The binder covered a largely helical surface on a phage protein from Veillonella, where a hydrophobic patch lay beside a stretch of charged and polar side chains. The binder was a nanobody, numbered here sequentially along its chain, as is the target. All structures and binding outcomes were predicted, and none was checked by experiment.

Target: MKKIECNYFGQGQYIYFNISRLAQLEQAIGVKAMELITTVPGLTELLHAFSIGLAHEQRQTPNWYANRIDELLEEGVTFDELSTVVLKALIGSGLLGKKAYAMAFPDEAVESDNEEVKN

Starting nanobody: DVQLQASGGGSVQAGGSLRLSCVASQNLDSNWILGWYRQVPGSQRERVALIFGGFTAYAGSVEGRFTISRDNAKNSIYLQMNNLKPEDSAVYYCRAFDEDSYWGQGTQVTVSS

Modelled complex:
């Protein structure tokens, strides 16, 4: 999986999804993670994505993230900016297979073994 | 600080094709997510297609009929729309986003039955 830089909730943080986190997310929001990639996520989906994908940085609820996002919106951060980091983390999870990952992150293909994209 | 100029909209009969174009004011590397969105009055804007590096994804309603592509030499993003249906009628917006999000001005697509 790929770790995506996310400074909105603390400096030097990163968000990511492995299979366990994807399963938690799907159960929490009631839809498949693939649908979040192909559509614009709603507010509830975004809050759960941050709560789960940042669980290693802080163990906080979707409500905690909602309060932080209120502050970010007042500072001029947009919903689109917040959803972009989640979208990249979902694509970077490897859910879509090795070919899709290599297409999304071509620079990583030269980093591991030069034969296939690795993380 | 990126400007996007959308074009290629128009009126066609159902079953027809259109190709939308979007020219960016600067080169957009593989780190940018590029996409096409559409909106009918009174509804939320919906994502139709995205391209990120070489990865593409489509809304289920257009899969198999629409193709997103990019031409880095021309700083351009395209949406080839085939087998158009009246429900595809909308204003289509191109978008480029990384940490910031930039939108084109929109281009109207009208599909008559």
């Amino acid at each position: 999986m790929k770790k995506i830089e996310c400074n909105y909730f603390g400096q030097g943080q990163y968000i990511y999804f492995n299979i366990s986190r994807l399963a938690q997310l799907e159960q929490a929001i009631g839809v498949k993670a693939m649908e979040l990639i192909t559509t614009v996520p709603g507010l509830t989906e975004l809050l759960h994505a941050f709560s789960i994908g940042l669980a290693h940085e802080q163990r906080q609820t979707p409500n905690w993230y909602a309060n932080r996002i209120d502050e970010l919106l007042e500072e001029g951060v947009t919903f689109d900016e917040l959803s972009t980091v989640v979208l990249k983390a979902l694509i970077g999870s490897g859910l879509l297979g090795k070919k899709a990952y290599a297409m999304a992150f071509p620079d990583e293909a030269v980093e591991s073994d030069n034969e296939e994209v690795k993380n | 600080d990126v400007q996007l100029q959308a074009s290629g909209g128009g009126s066609v009969q159902a079953g027809g094709s259109l190709r939308l174009s979007c020219v960016a004011s600067q080169n957009l590397d593989s780190n940018w997510i590029l996409g096409w969105y559409r909106q009918v009055p009174g509804s939320q804007r919906e994502r139709v297609a995205l391209i990120f590096g070489g990865f593409t994804a489509y809304a289920g309603s257009v899969e198999g009929r629409f193709t997103i592509s990019r031409d880095n030499a021309k700083n351009s993003i395209y949406l080839q729309m085939n087998n158009l249906k009246p429900e595809d009628s909308a204003v289509y917006y191109c978008r480029a986003f990384d940490e910031d999000s930039y939108w084109g001005q929109g281009t109207q697509v009208t599909v008559s039955s």

## Variant 1: positions 30 and 53

Isoleucine went in place of the binder's Ser30 and phenylalanine in place of Gly53. The serine had grazed the target's Pro106, and the glycine its Met103 and Ala104. It would seem that the pair lowered predicted affinity. No reliable pose emerged, leaving the cause unclear.

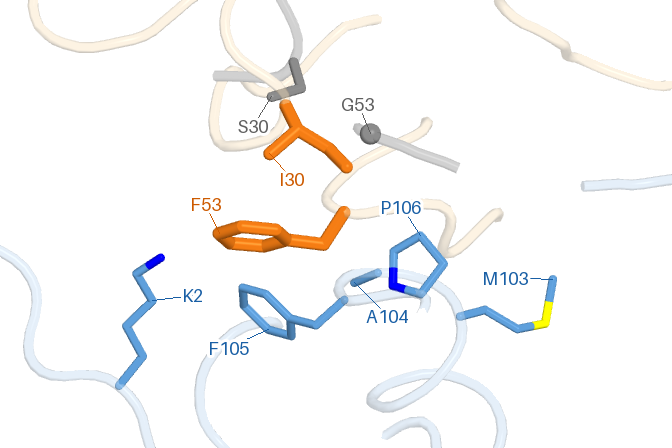
Ile30 and Phe53 near target Ala104 and Pro106, with old side chains gray, new ones orange and target residues blue. Here and below, any dashes link polar atoms that lie close in one sampled model; the text follows the consensus of the predictions, so the two can differ.

## Variant 2: positions 55 and 95

Tryptophan took the place of Phe55, which lay against the target's Ile37, Ile91, Leu96, Ala100, Met103 and Ala104. Glutamate replaced Arg95, the salt-bridge partner of target Asp80. The replacements compromised predicted affinity, and the binder could not be placed confidently. Glutamate may have repelled Asp80, or tryptophan crowded the patch.

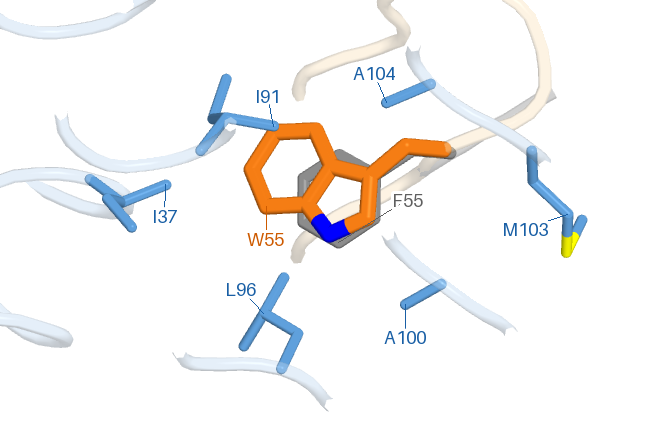
Trp55 in place of phenylalanine, with target Ile37, Ile91 and Leu96.

## Variant 3: positions 52 and 58

Proline replaced Phe52, which rested on the target's Lys88, Ile91, Ala104 and Phe105, and asparagine replaced Tyr58, which brushed target Thr38. Modelled binding suffered. The pose was uncertain, but proline plausibly sacrificed aromatic packing and strained the CDR2 backbone.

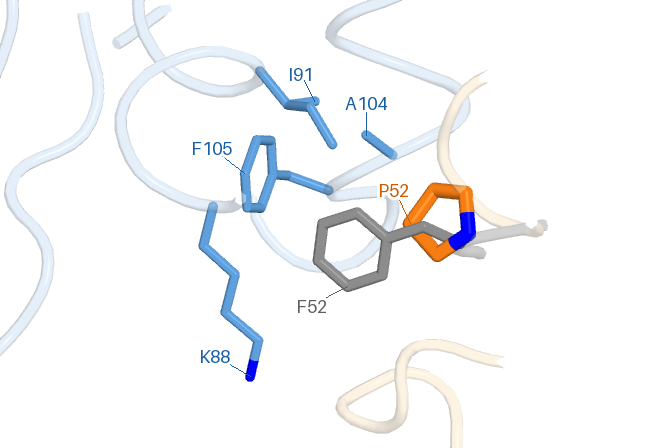
Pro52 laid onto the earlier pose, near target Lys88, Ile91 and Phe105.

## Variant 4: positions 95 and 100

Lysine went in place of Arg95, paired with target Asp80, and glycine in place of Asp100, close to target Glu81. The result was a tighter predicted binder than the starting design, and both replacements were kept. Lys95 preserved the salt bridge, while Gly100 made no lasting contact. Relief of repulsion from Glu81 is a likely explanation, though neither change was tried alone.

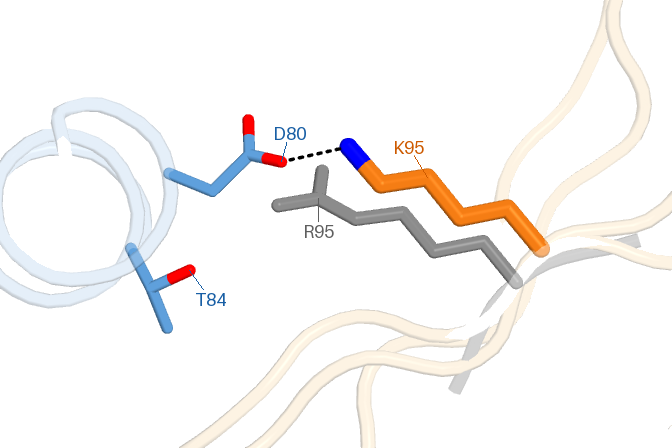
Lys95 in place of arginine, with target Asp80 and Thr84.

## Variant 5: positions 52 and 55

Methionine replaced Phe52 and isoleucine replaced Phe55, the rings covering the target's hydrophobic patch from Phe105 to Leu96. The binder showed a computed loss in affinity relative to the best design so far. No dependable pose was found; perhaps hydrophobicity alone could not substitute for broad, flat rings.

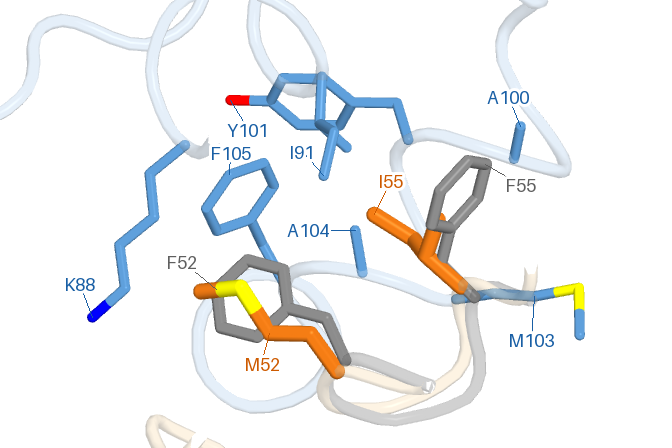
Met52 and Ile55 laid onto the earlier pose, near target Ile91, Ala104 and Phe105.

## Variant 6: positions 52 and 53

Leucine went in place of Phe52, which touched target Lys88, Ala104 and Phe105, and proline in place of Gly53, beside target Met103 and Ala104. Predicted affinity came out much lower. The binder's position was unresolved, but losing a ring while stiffening the loop could have spoiled the fit.

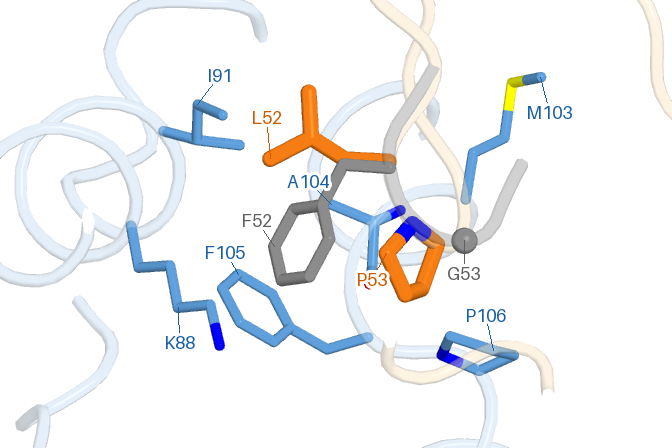
Leu52 and Pro53 laid onto the earlier pose, near target Lys88, Ala104 and Phe105.

## Variant 7: positions 52 and 55

Glutamine replaced Phe52 and tyrosine replaced Phe55, both on the target's hydrophobic patch. The pair severely compromised modelled affinity and left no trustworthy pose. Each brought a polar group that may have been costly to bury there.

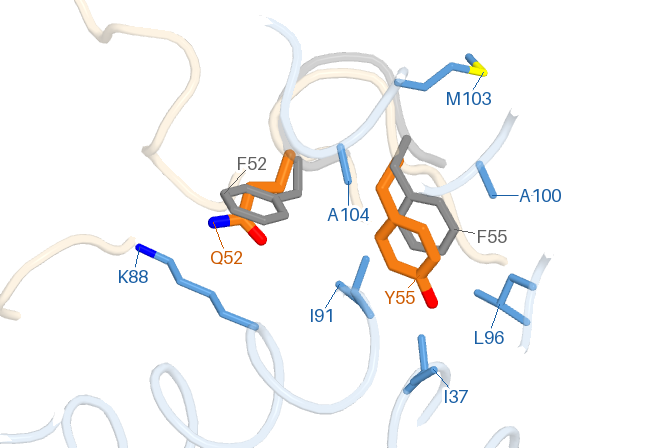
Gln52 and Tyr55 laid onto the earlier pose, near target Lys88, Ile91 and Leu96.

## Variant 8: position 97

Serine went in place of Phe97, which leaned on the target's Asp80, Glu81 and Thr84. Predicted binding improved greatly, and the serine was carried forward. Ser97 still touched Thr84, while the binder's Lys95 gained packing on Asp80, its Trp103 a hydrogen bond to Asp80, and its Arg47 contact with target Val40. Removing a bulky ring from this polar surface probably let its neighbours settle closer.

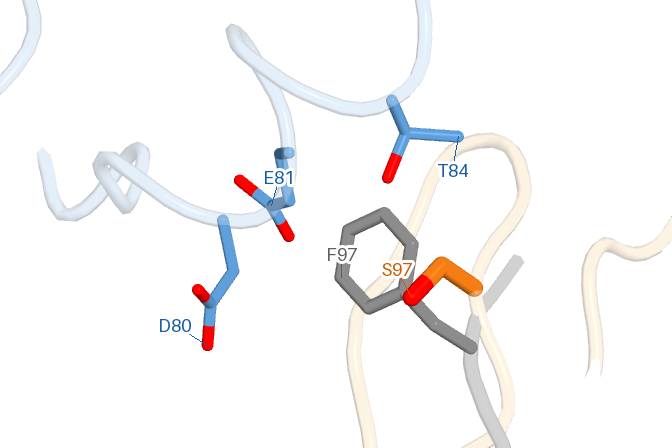
Ser97 in place of phenylalanine, with target Asp80, Glu81 and Thr84.

## Variant 9: position 52

Tryptophan alone replaced Phe52, which sat against target Lys88, Ile91, Ala104 and Phe105. This made a far looser predicted binder than the best design so far. Trp52 lost Ala104, and the binder's Ile33, Arg47 and Phe55 came off target Thr84, Val40 and Met103, respectively. Within this particular loop, the larger ring apparently disturbed the seating.

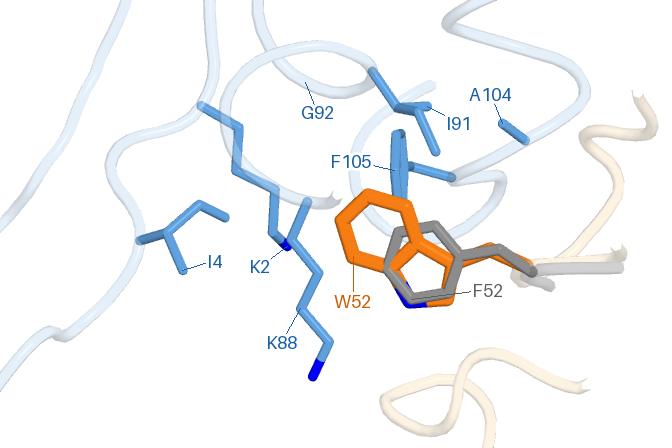
Trp52 in place of phenylalanine, with target Lys88, Ile91 and Phe105.

## Variant 10: position 53

Tyrosine went in place of Gly53, which skimmed target Met103 and Ala104. The binder showed a large loss in computed affinity. Tyr53 reached target Ala104 and Pro106, but the binder's Arg47 left target Val40. With its neighbours unchanged, the ring may have gained local contact at the expense of overall fit.

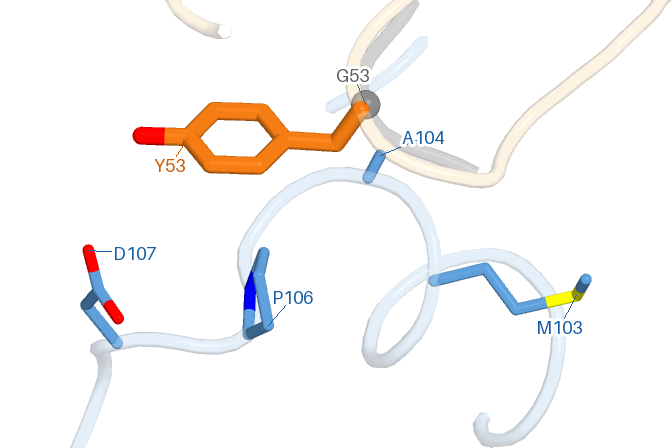
Tyr53 in place of glycine, with target Ala104 and Pro106.

## Variant 11: positions 53, 55 and 99

Phenylalanine replaced Gly53, beside target Ala104; leucine replaced Phe55, on the hydrophobic patch; and aspartate replaced Glu99, which grazed target Tyr8 and Glu81. Together they appeared to lower predicted affinity. Phe53 and Leu55 both reached target Phe105, but the binder's Phe52 lost Ala104 and Phe105, and its Gly54 lost a backbone hydrogen bond to target Met103. Those losses probably outweighed the new contacts.

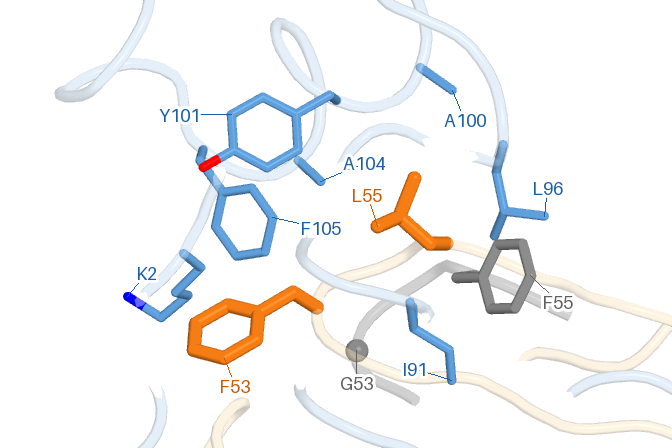
Phe53 and Leu55 as replacements, with target Ile91, Ala104 and Phe105.

## Variant 12: positions 53 and 95

Asparagine went in place of Gly53, at the edge of target Met103 and Ala104, and phenylalanine in place of Lys95, salt-bridged to target Asp80. The replacements boosted predicted affinity, and both stayed. Asn53 hydrogen-bonded to the Ala104 backbone and packed against target Pro106, while Phe95 rested on Asp80. The salt bridge thus seemed dispensable, perhaps offset by the new hydrogen bond.

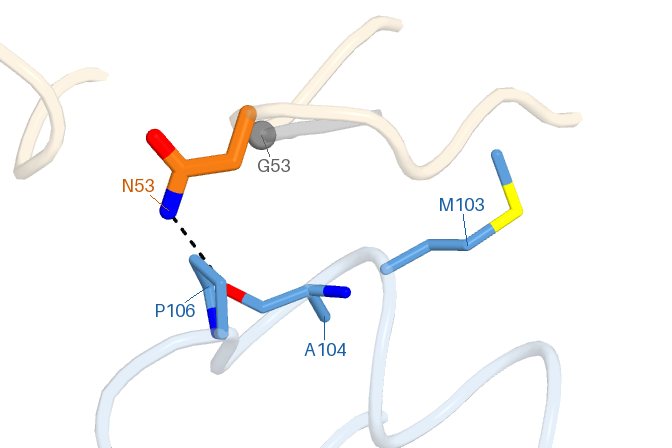
Asn53 in place of glycine, with target Met103, Ala104 and Pro106.

## Variant 13: positions 33 and 55

Tyrosine replaced Ile33, which lay on target Thr84, Leu87 and Lys88, and methionine replaced Phe55 on the hydrophobic patch. Modelled binding suffered badly. No convincing pose remained; tyrosine may have been too large, or methionine too flexible.

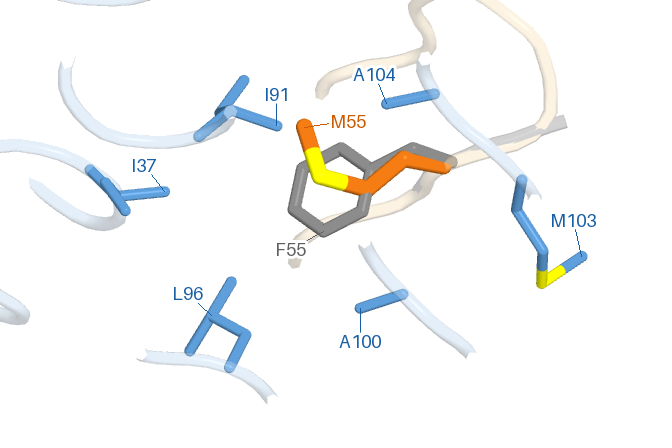
Met55 laid onto the earlier pose, near target Ile37, Ile91 and Leu96.

## Variant 14: positions 31 and 55

Aspartate went in place of Asn31, whose backbone hydrogen-bonded to target Lys88, and leucine in place of Phe55 on the patch. The resulting binder was predicted to be far looser than the best design so far. Asp31 kept the bond, but the pose shifted: Leu55 moved to target Ile91, Gly92 and Gly94, and the binder's Phe52 left target Ala104 and Phe105. Leucine possibly anchored the loop less well.

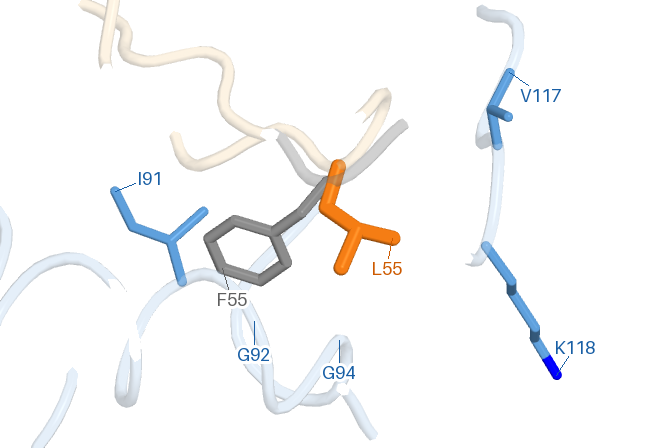
Leu55 near target Ile91, Gly92 and Gly94, with the old binder laid onto the new pose.

## Variant 15: positions 52, 53 and 54

Tryptophan replaced Phe52, on target Lys88, Ala104 and Phe105. Tyrosine replaced Asn53 and glutamate replaced Gly54, which hydrogen-bonded to the backbones of target Ala104 and Met103, respectively. The binder showed a predicted gain in affinity, and all three were retained. Those bonds gave way to packing: Trp52 added target Ile4 and Ile91, Tyr53 covered Ala104 and Phe105, and Glu54 lay along Met103 and Ala104. Both aromatics had fared poorly alone, so their value probably depended on their neighbours, including perhaps Phe95.

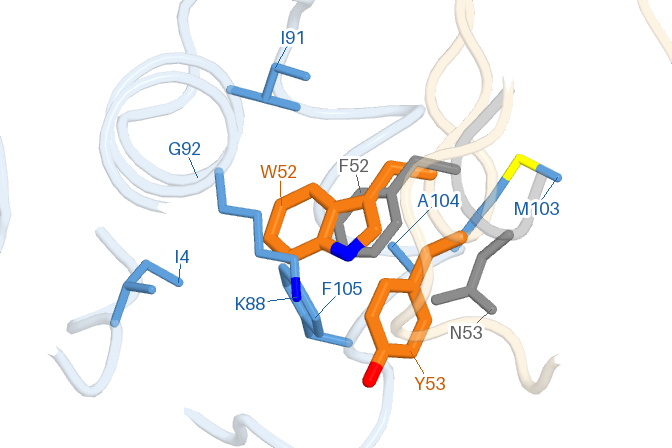
Trp52 and Tyr53 as replacements, with target Ile4, Ile91, Ala104 and Phe105.

## Variant 16: positions 53 and 98

Lysine went in place of Tyr53, on target Ala104 and Phe105, and glutamate in place of Asp98, salt-bridged to target Lys88. Predicted affinity ended up much lower. Glu98 kept the bridge, but Lys53 only brushed Ala104, and the binder's Glu54 lost that contact. Reduced packing seems the likelier cause, though the replacements were not separated.

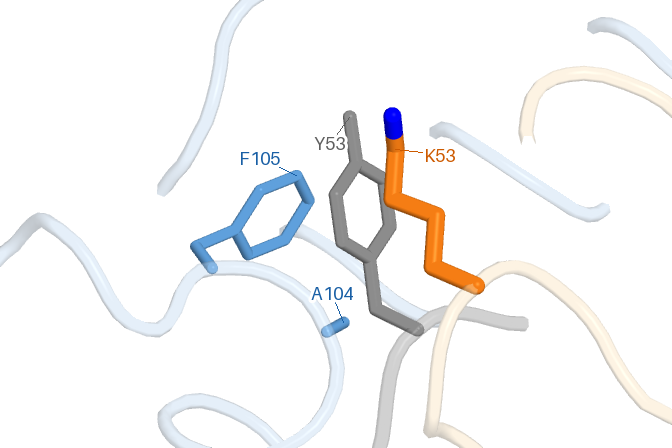
Lys53 in place of tyrosine, with target Ala104 and Phe105.

## What the predictions favor

Variant 15 was the best overall, with far stronger predicted binding than the start. It carried Trp52, Tyr53, Glu54, Phe95, Ser97 and Gly100.

Final nanobody: DVQLQASGGGSVQAGGSLRLSCVASQNLDSNWILGWYRQVPGSQRERVALIWYEFTAYAGSVEGRFTISRDNAKNSIYLQMNNLKPEDSAVYYCFASDEGSYWGQGTQVTVSS

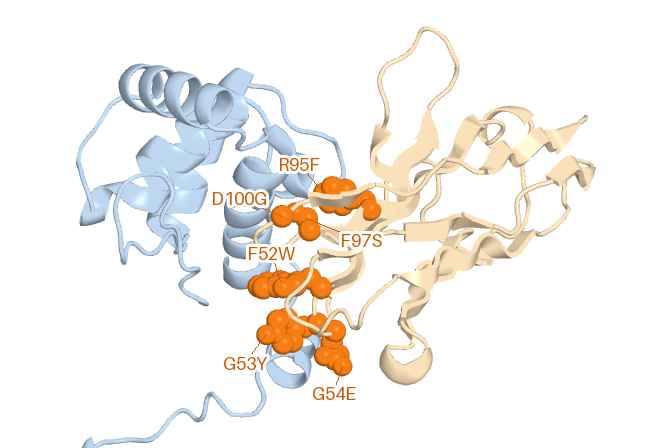
The final complex, with the target pale blue, the binder pale orange and changed side chains as orange spheres.

The predictions favor aromatic CDR2 side chains over the target's Ile91, Leu96, Ala104 and Phe105. Every variant that replaced the binder's Phe55 ranked lower, although each carried another change too. Binder positions 52 to 54 are best judged together, since Trp52 and Tyr53 were favored only in combination.

Along the target's Asp80, Glu81 and Thr84, the models favor a small polar residue at binder position 97, the clearest single gain, and no acid at 95 or 100. The binder's Asp98 pairing with target Lys88, Ile33 packing on target Leu87, and Arg47 bonding to the backbone of target Ile37 and Thr39 persisted from start to finish. The predictions argue against proline at binder position 52 or 53, non-aromatic side chains at 52 or 55, and a bulky ring at 97.